# Nanobody mutations against a rhodanese domain-containing protein

Target, a rhodanese domain-containing protein from Phaeodactylum tricornutum: MQSLLADLDTNGRGKTRTVALDVRSPAEVSQTGPLSPSVITFPLNLIQEGAFAMPEKEFQKKYGIAKPLPDERLVFSCKSGMRAGMAADIAAKAGYKNVVVYPGGSAEWF

Starting nanobody (numbered sequentially, not by an antibody scheme): QVQLVESGGGLVQSGDSLRLSCTASGRIVSRAIVGWYRQAPGKRRELVADIFPDGSINYADSVKGRFTISRDNTKDTVYLQMNSLKPEDTAVYYCNALYLKRGKNYWGKGTQVTVSS

Predicted complex (target, then binder):
Amino acid sequence: MQSLLADLDTNGRGKTRTVALDVRSPAEVSQTGPLSPSVITFPLNLIQEGAFAMPEKEFQKKYGIAKPLPDERLVFSCKSGMRAGMAADIAAKAGYKNVVVYPGGSAEWF
Amino acid sequence: QVQLVESGGGLVQSGDSLRLSCTASGRIVSRAIVGWYRQAPGKRRELVADIFPDGSINYADSVKGRFTISRDNTKDTVYLQMNSLKPEDTAVYYCNALYLKRGKNYWGKGTQVTVSS
């Protein structure tokens, strides 16, 4: 996780083809800070409500960012790994082929 | 540097209404997921309501039908109209702006709402 985030911070989403998503609540993230500057806070409830199932235009309008591309690597993190696993399962069912769960989460990071 | 300032909290009786305001700096209300969280003593901070950049709205089940979130993008302000207040609504209410495009997670300092029976 640390080397992956360092590469993402250095080389960016375009070169690494990686989108790192912290699925903790905004309140939880504020207590620890983000794992790195490149990690996007994207709470699990948005994913459970169908964020990855909606069309790209709708995703952009609702969240203000581009929907992750189907061929990008999605890396999910949370506190202990449990919520990240739920998010990863939903993303895989929505058609994302390269989905990674960080097993230790923010509890091991900090 | 974005700041969020809550106002409108206070001490009221059960059944009363209050209107909270959250004014932002930096023209973010139309661009972020902006919402109200609350935290009662000994409890986790929980989402009450939020409004998304496209204008869609979400409410916690405990407040549906009683609370209304709205925004005025020209004033960079989000409101929470709280009707039919109950003692269980007693908490510090926090404004949050989750600005995904900039990777920023902004919080106000909170405003106290106390509902006596």

Every structure and outcome here comes from computational prediction, and none is measured.

## Round 1

How does threonine in place of Ser56, in CDR2, alter the binder's recognition of the target?

Result: Predicted recognition worsens sharply, so the starting design remains the incumbent, the best so far. Ser56 only grazes the target's Lys62, yet the variant has no reliable docking position. Threonine's branched side chain may strain the loop.

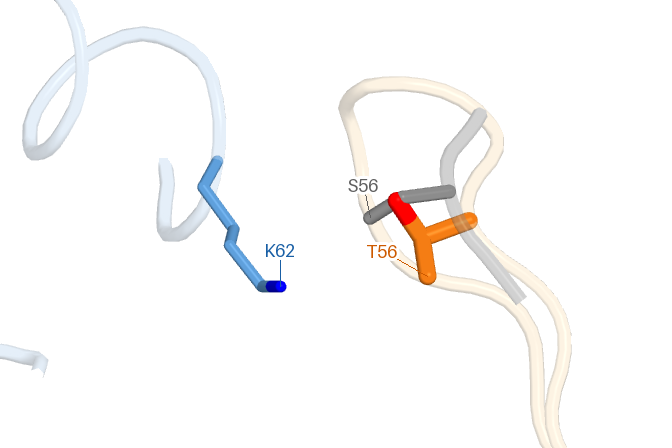
Threonine in place of Ser56 with target Lys62, showing the old side chain in gray, the new in orange and the target in blue. Throughout, dashed lines are the polar contacts of just the one model drawn; some don't hold up in repeat predictions, and the text doesn't count them.

## Round 2

Would glycine in place of the binder's Ser30, in CDR1, change binding relative to the incumbent?

Result: No, predicted binding is essentially the same, and the incumbent stays. Neither residue keeps a steady target contact, suggesting this hydroxyl is dispensable. The binder's Pro53 gains packing against target Tyr63, without evident benefit.

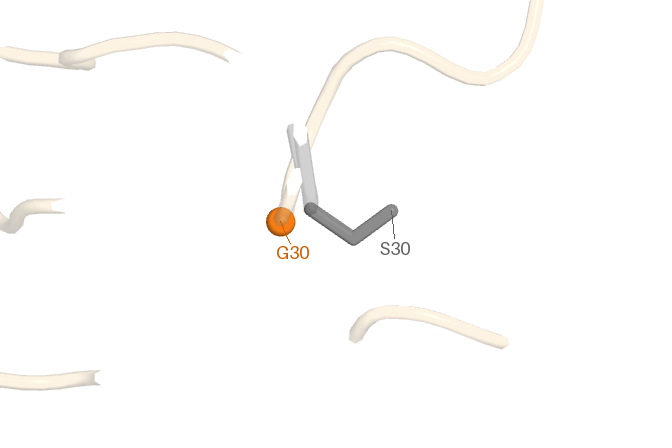
Glycine in place of binder Ser30, with no target residue near enough to draw.

## Round 3

Should tyrosine in place of Pro53, in CDR2, go forward into affinity maturation?

Result: No, it seems to undermine predicted binding severely. Pro53 rests against the target's Lys62, whereas the tyrosine variant cannot be placed with confidence. A large aromatic ring may not fit beside this helix.

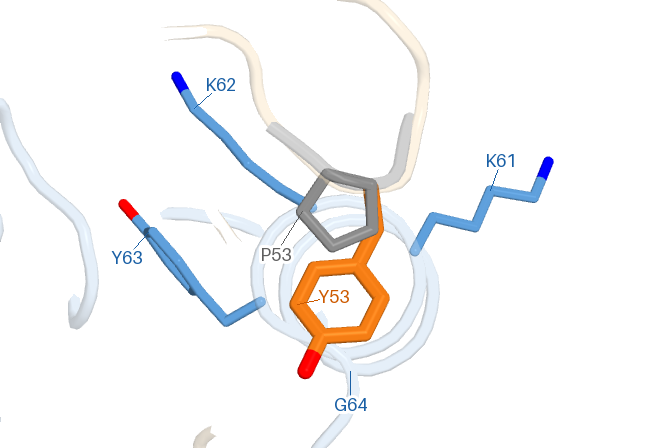
Tyrosine in place of Pro53, with target Lys61, Lys62, Tyr63 and Gly64.

## Round 4

What happens to binding with glycine in place of Arg31, in CDR1?

Result: It is predicted to fall steeply, and Arg31 stays. The arginine has no lasting target contact, so contacts do not explain why the variant's docking becomes uncertain. Glycine may leave the loop too flexible.

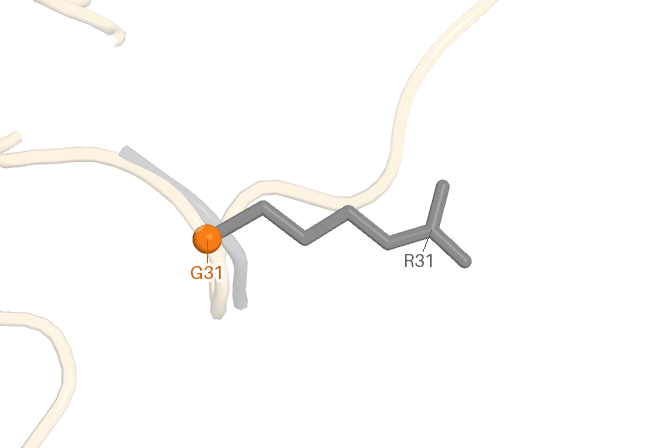
Glycine in place of Arg31, with no target residue near enough to draw.

## Round 5

Does the variant with aspartate in place of Asn58, in CDR2, outperform the incumbent?

Result: Yes, it is predicted to bind better and becomes the incumbent. Asn58 only brushes the target's Glu49, and Asp58 puts a negative charge near that acidic residue. Like charges normally repel, so this contact does not explain the gain.

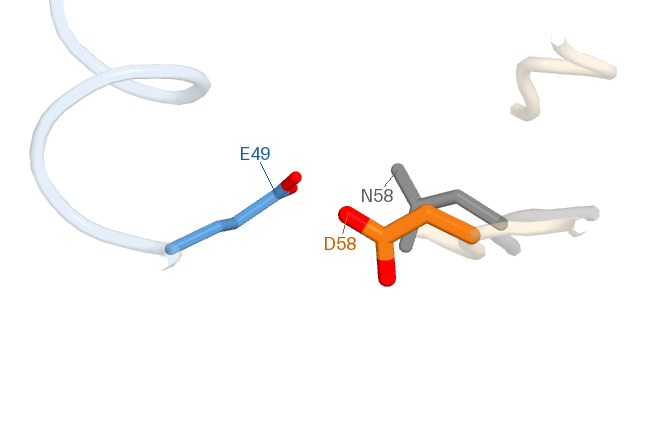
Aspartate in place of Asn58, with target Glu49.

## Round 6

Does aspartate in place of Asn105, in CDR3, strengthen binding?

Result: No, predicted binding gets much weaker, and Asn105 stays. Its amide residue packs against the target's Pro26 and hydrogen-bonds to that proline's backbone, while the variant finds no dependable binding position. Proline's backbone offers only a carbonyl acceptor, to which a charged aspartate side chain cannot donate.

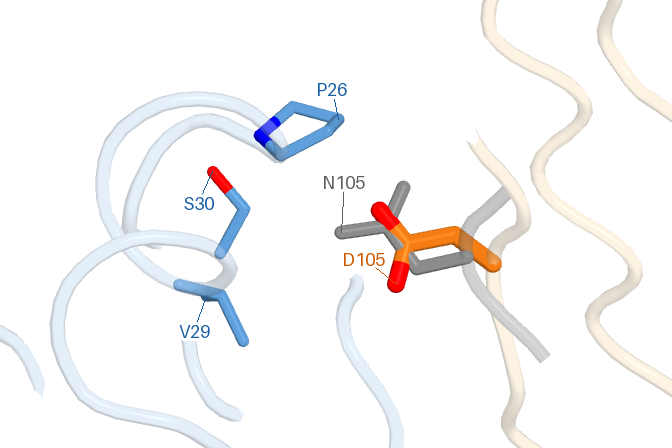
Aspartate in place of Asn105, with target Pro26, Val29 and Ser30.

## Round 7

How does phenylalanine in place of Asn105 alter recognition?

Result: Predicted recognition worsens, and the incumbent stays. The ring lies against target Val29 and Ser30, giving up both the hydrogen bond and the packing at Pro26. The binder's Leu98 also loses target Thr41, and its Trp107 loses target Ser30. Both replacements suggest that this position needs a side-chain hydrogen-bond donor.

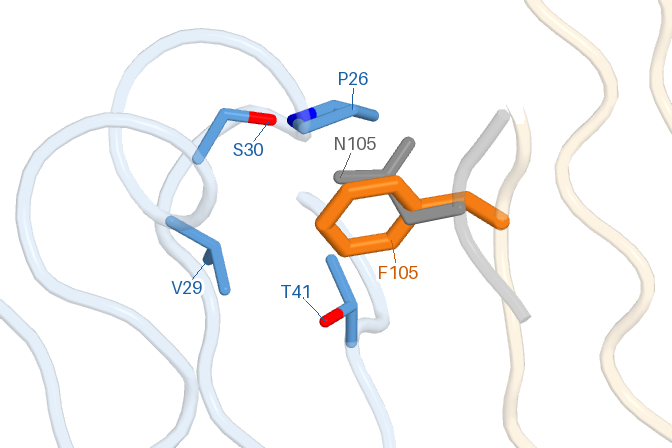
Phenylalanine in place of Asn105, with target Pro26, Val29, Ser30 and Thr41.

## Round 8

Would asparagine in place of Gly103, in CDR3, change binding relative to the incumbent?

Result: Yes, binding is predicted to be stronger, and the new incumbent carries both Asp58 and Asn103. Glycine has no steady target contact. Asparagine hydrogen-bonds to the backbone of target Pro37 and Val39 and packs against Ile40. Its small amide probably suits the exposed backbone of this loop.

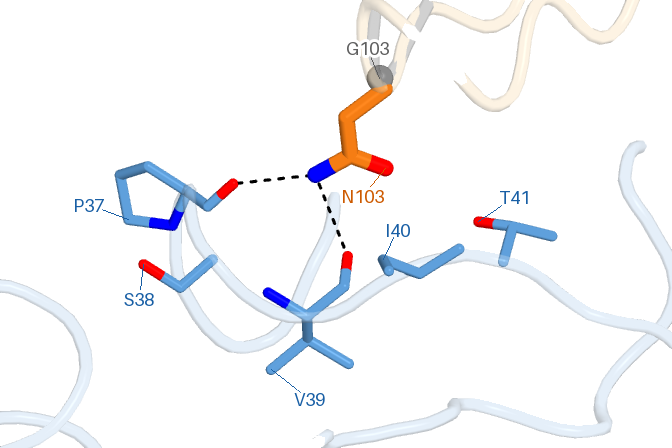
Asparagine in place of Gly103, with target Pro37, Ser38, Val39, Ile40 and Thr41.

## Round 9

Should aspartate in place of Asn96, in CDR3, be carried forward?

Result: No, it seems to damage predicted binding badly. Either residue only skims the target's Pro26, but other contacts disappear: binder Tyr37 with target Pro26, binder Arg45 with target Ala27, and binder Asn103 with target Ile40. A charge beside the nonpolar proline may unsettle the surrounding fit.

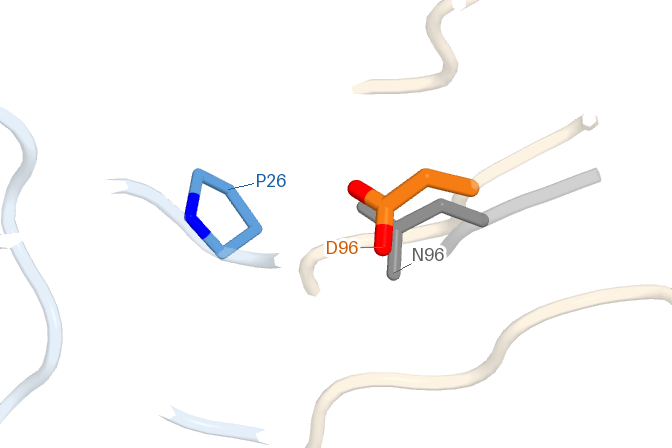
Aspartate in place of Asn96, with target Pro26.

## Round 10

What happens to binding with leucine in place of Asn96?

Result: It is predicted to go down, and Asn96 stays. Leucine turns a glancing contact with target Pro26 into real packing. However, the binder's Asn105 abandons that proline and hydrogen-bonds to target Thr41 instead, while binder Trp107 loses target Ser30. With aspartate also disfavored, a neutral amide seems to preserve the neighboring contacts best.

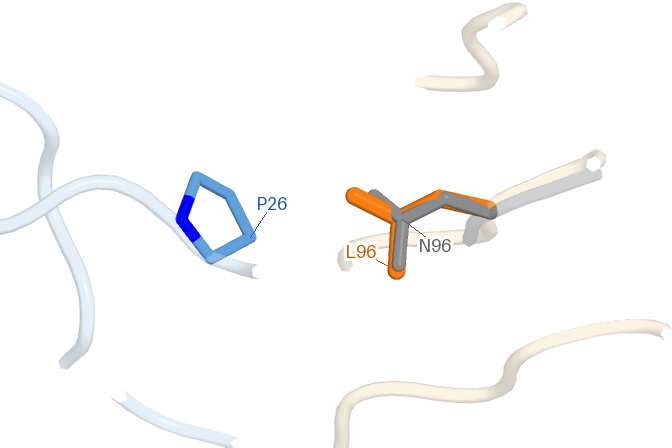
Leucine in place of Asn96, with target Pro26.

## Round 11

Does the variant with leucine in place of Phe52, in CDR2, outperform the incumbent?

Result: No, it is predicted to underperform by a wide margin and is dropped. Phenylalanine spans target Leu46, Lys62 and Tyr63, while leucine misses Leu46. The binder's Asp54 also loses a backbone hydrogen bond with target Lys61. Target Lys62 gains a salt bridge with Asp54 and a hydrogen bond with binder Ser56, but these apparently cannot replace the ring's hydrophobic coverage.

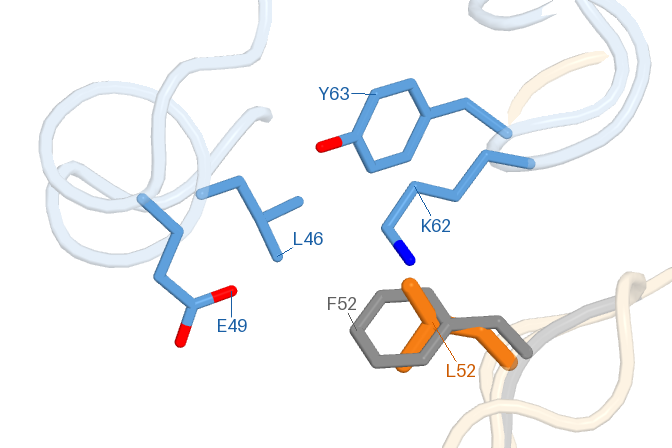
Leucine in place of Phe52, with target Leu46, Glu49, Lys62 and Tyr63.

## Round 12

Does glutamine in place of Pro53 strengthen binding?

Result: No, predicted binding stays about the same, and Pro53 is kept. Packing against target Lys62 gives way to a hydrogen bond between the two backbones. Binder Asn103 loses target Ile40 and binder Trp107 loses target Ser30, perhaps offsetting that bond. Proline thus seems replaceable, with flexible glutamine fitting where tyrosine does not.

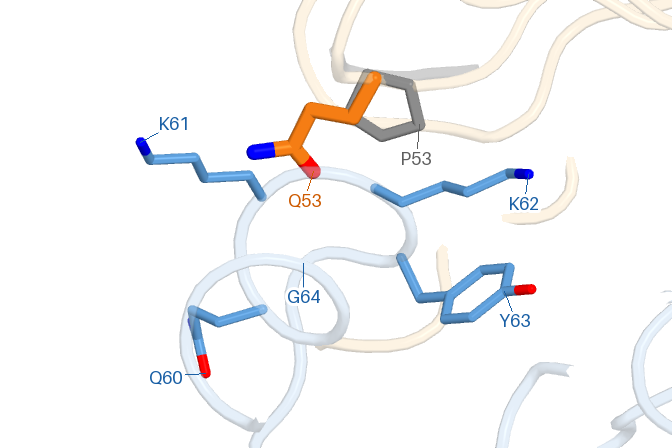
Glutamine in place of Pro53, with target Gln60, Lys61, Lys62, Tyr63 and Gly64.

## Round 13

How does threonine in place of Ile57, in CDR2, alter recognition?

Result: Predicted recognition is essentially unchanged, and the incumbent stays. Neither side chain steadily touches the target, which may explain the tolerance. Binder Asn103 loses its packing with target Ile40 at little apparent cost.

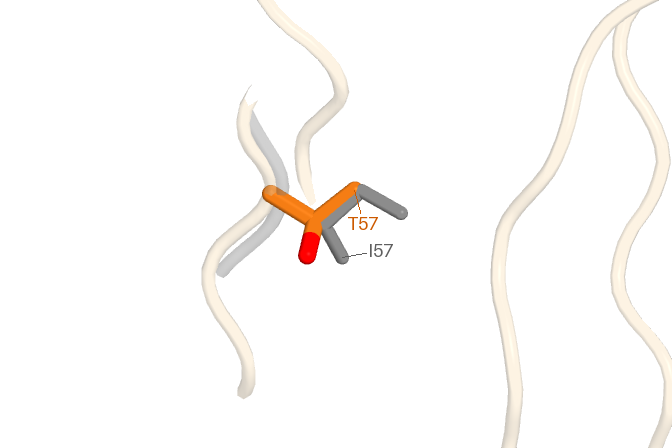
Threonine in place of Ile57, with no target residue near enough to draw.

## Round 14

Would isoleucine in place of Leu98, in CDR3, change binding relative to the incumbent?

Result: Yes, binding is expected to be weaker, so Leu98 stays. Leucine lies against Thr41 and Pro43 in a target loop. Isoleucine keeps Pro43 but trades Thr41 for Pro26, and binder Trp107 loses target Ser30. The two side chains are equal in size, so the branching position probably matters.

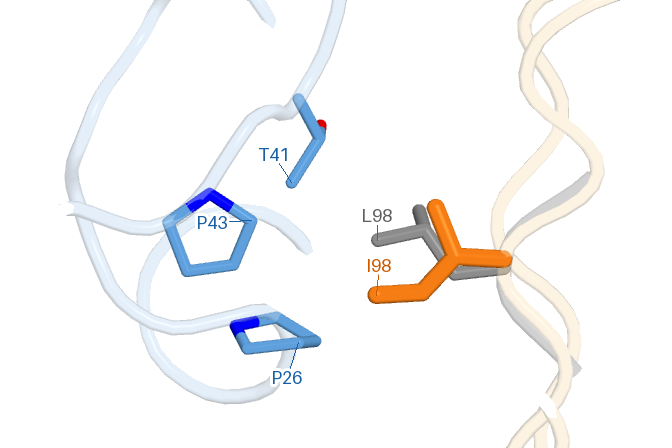
Isoleucine in place of Leu98, with target Pro26, Thr41 and Pro43.

## Round 15

Should arginine in place of Tyr99, in CDR3, be carried forward?

Result: No, it seems to undermine predicted binding. Neither residue holds a target contact. However, target Ile40 switches partners from binder Asn103 to Leu100, and binder Trp107 loses target Ser30. The tyrosine may help hold CDR3 in shape.

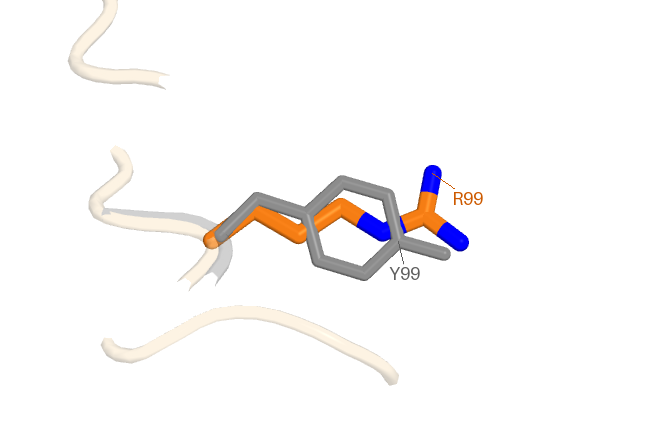
Arginine in place of Tyr99, with no target residue near enough to draw.

## Round 16

What happens to binding with valine in place of Leu100, in CDR3?

Result: It is predicted to decline, and Leu100 stays. Leucine reaches the target's Phe42, Tyr63 and Ile65, but valine reaches only Ile65 and is probably too short for this hydrophobic patch. Binder Asn103 gains a hydrogen bond to the backbone of target Thr41 while losing Ile40.

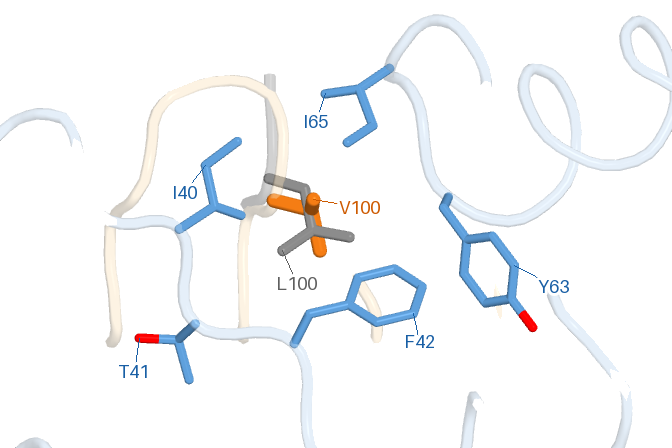
Valine in place of Leu100, with target Ile40, Thr41, Phe42, Tyr63 and Ile65.

## Round 17

Does the variant with alanine in place of Lys101, in CDR3, outperform the incumbent?

Result: No, they are predicted to perform alike, and Lys101 is kept. Both residues only graze target Gly64 and Ile65, so lysine's length and charge seem to add little.

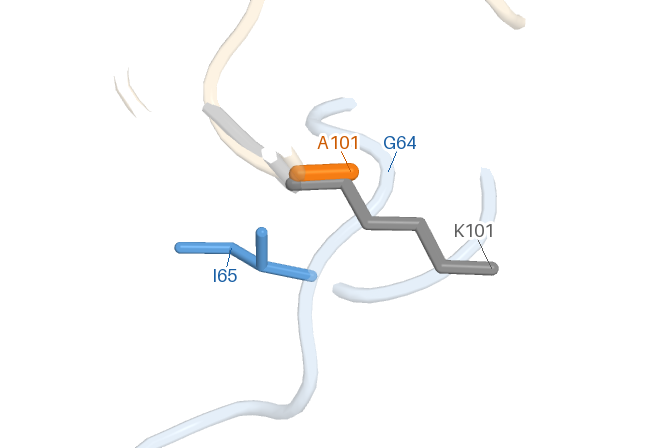
Alanine in place of Lys101, with target Gly64 and Ile65.

## The overall best design

Final nanobody: QVQLVESGGGLVQSGDSLRLSCTASGRIVSRAIVGWYRQAPGKRRELVADIFPDGSIDYADSVKGRFTISRDNTKDTVYLQMNSLKPEDTAVYYCNALYLKRNKNYWGKGTQVTVSS

It carries aspartate in place of Asn58 and asparagine in place of Gly103. It is predicted to bind far better than the starting design, with a confidently modelled interface that also includes a salt bridge between framework Arg44 and target Glu28.

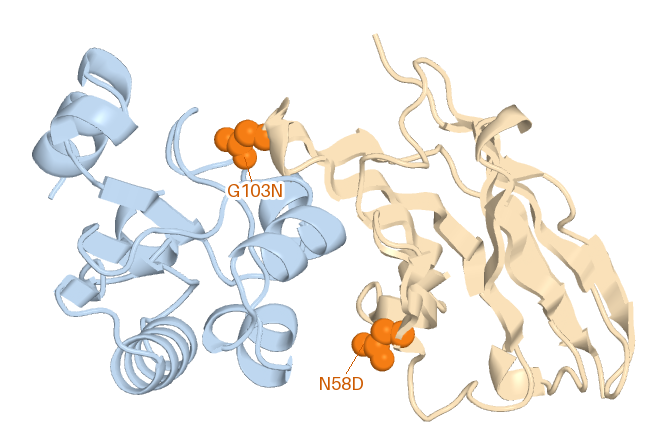
The final complex, with the target pale blue, the binder pale orange and the Asp58 and Asn103 side chains as orange spheres.

## What this target wants from a binder

The predictions favor well-fitted hydrophobic side chains on the binder: an aromatic ring at 52 across target Leu46, Lys62 and Tyr63, leucine at 100 against Phe42, Tyr63 and Ile65, and leucine at 98 against Thr41 and Pro43.

They also favor neutral amides facing the target's backbone, with binder Asn103 at the Pro37–Val39 loop and Asn105 at Pro26, and Asn96 alongside. Framework Tyr37, Arg45 and Trp107 pack against the target's Pro26 helix, though none is tested by mutation. The binder's Asp58 is preferred for reasons its contacts leave unclear.

On the binder, the predictions argue against aspartate or hydrophobic replacements at 96 and 105, smaller side chains at 52 and 100, isoleucine at 98 and tyrosine at 53. Positions 30, 57 and 101 tolerate the mutations tried, but little contact does not guarantee freedom: Arg31, Ser56 and Tyr99 all appear worth keeping.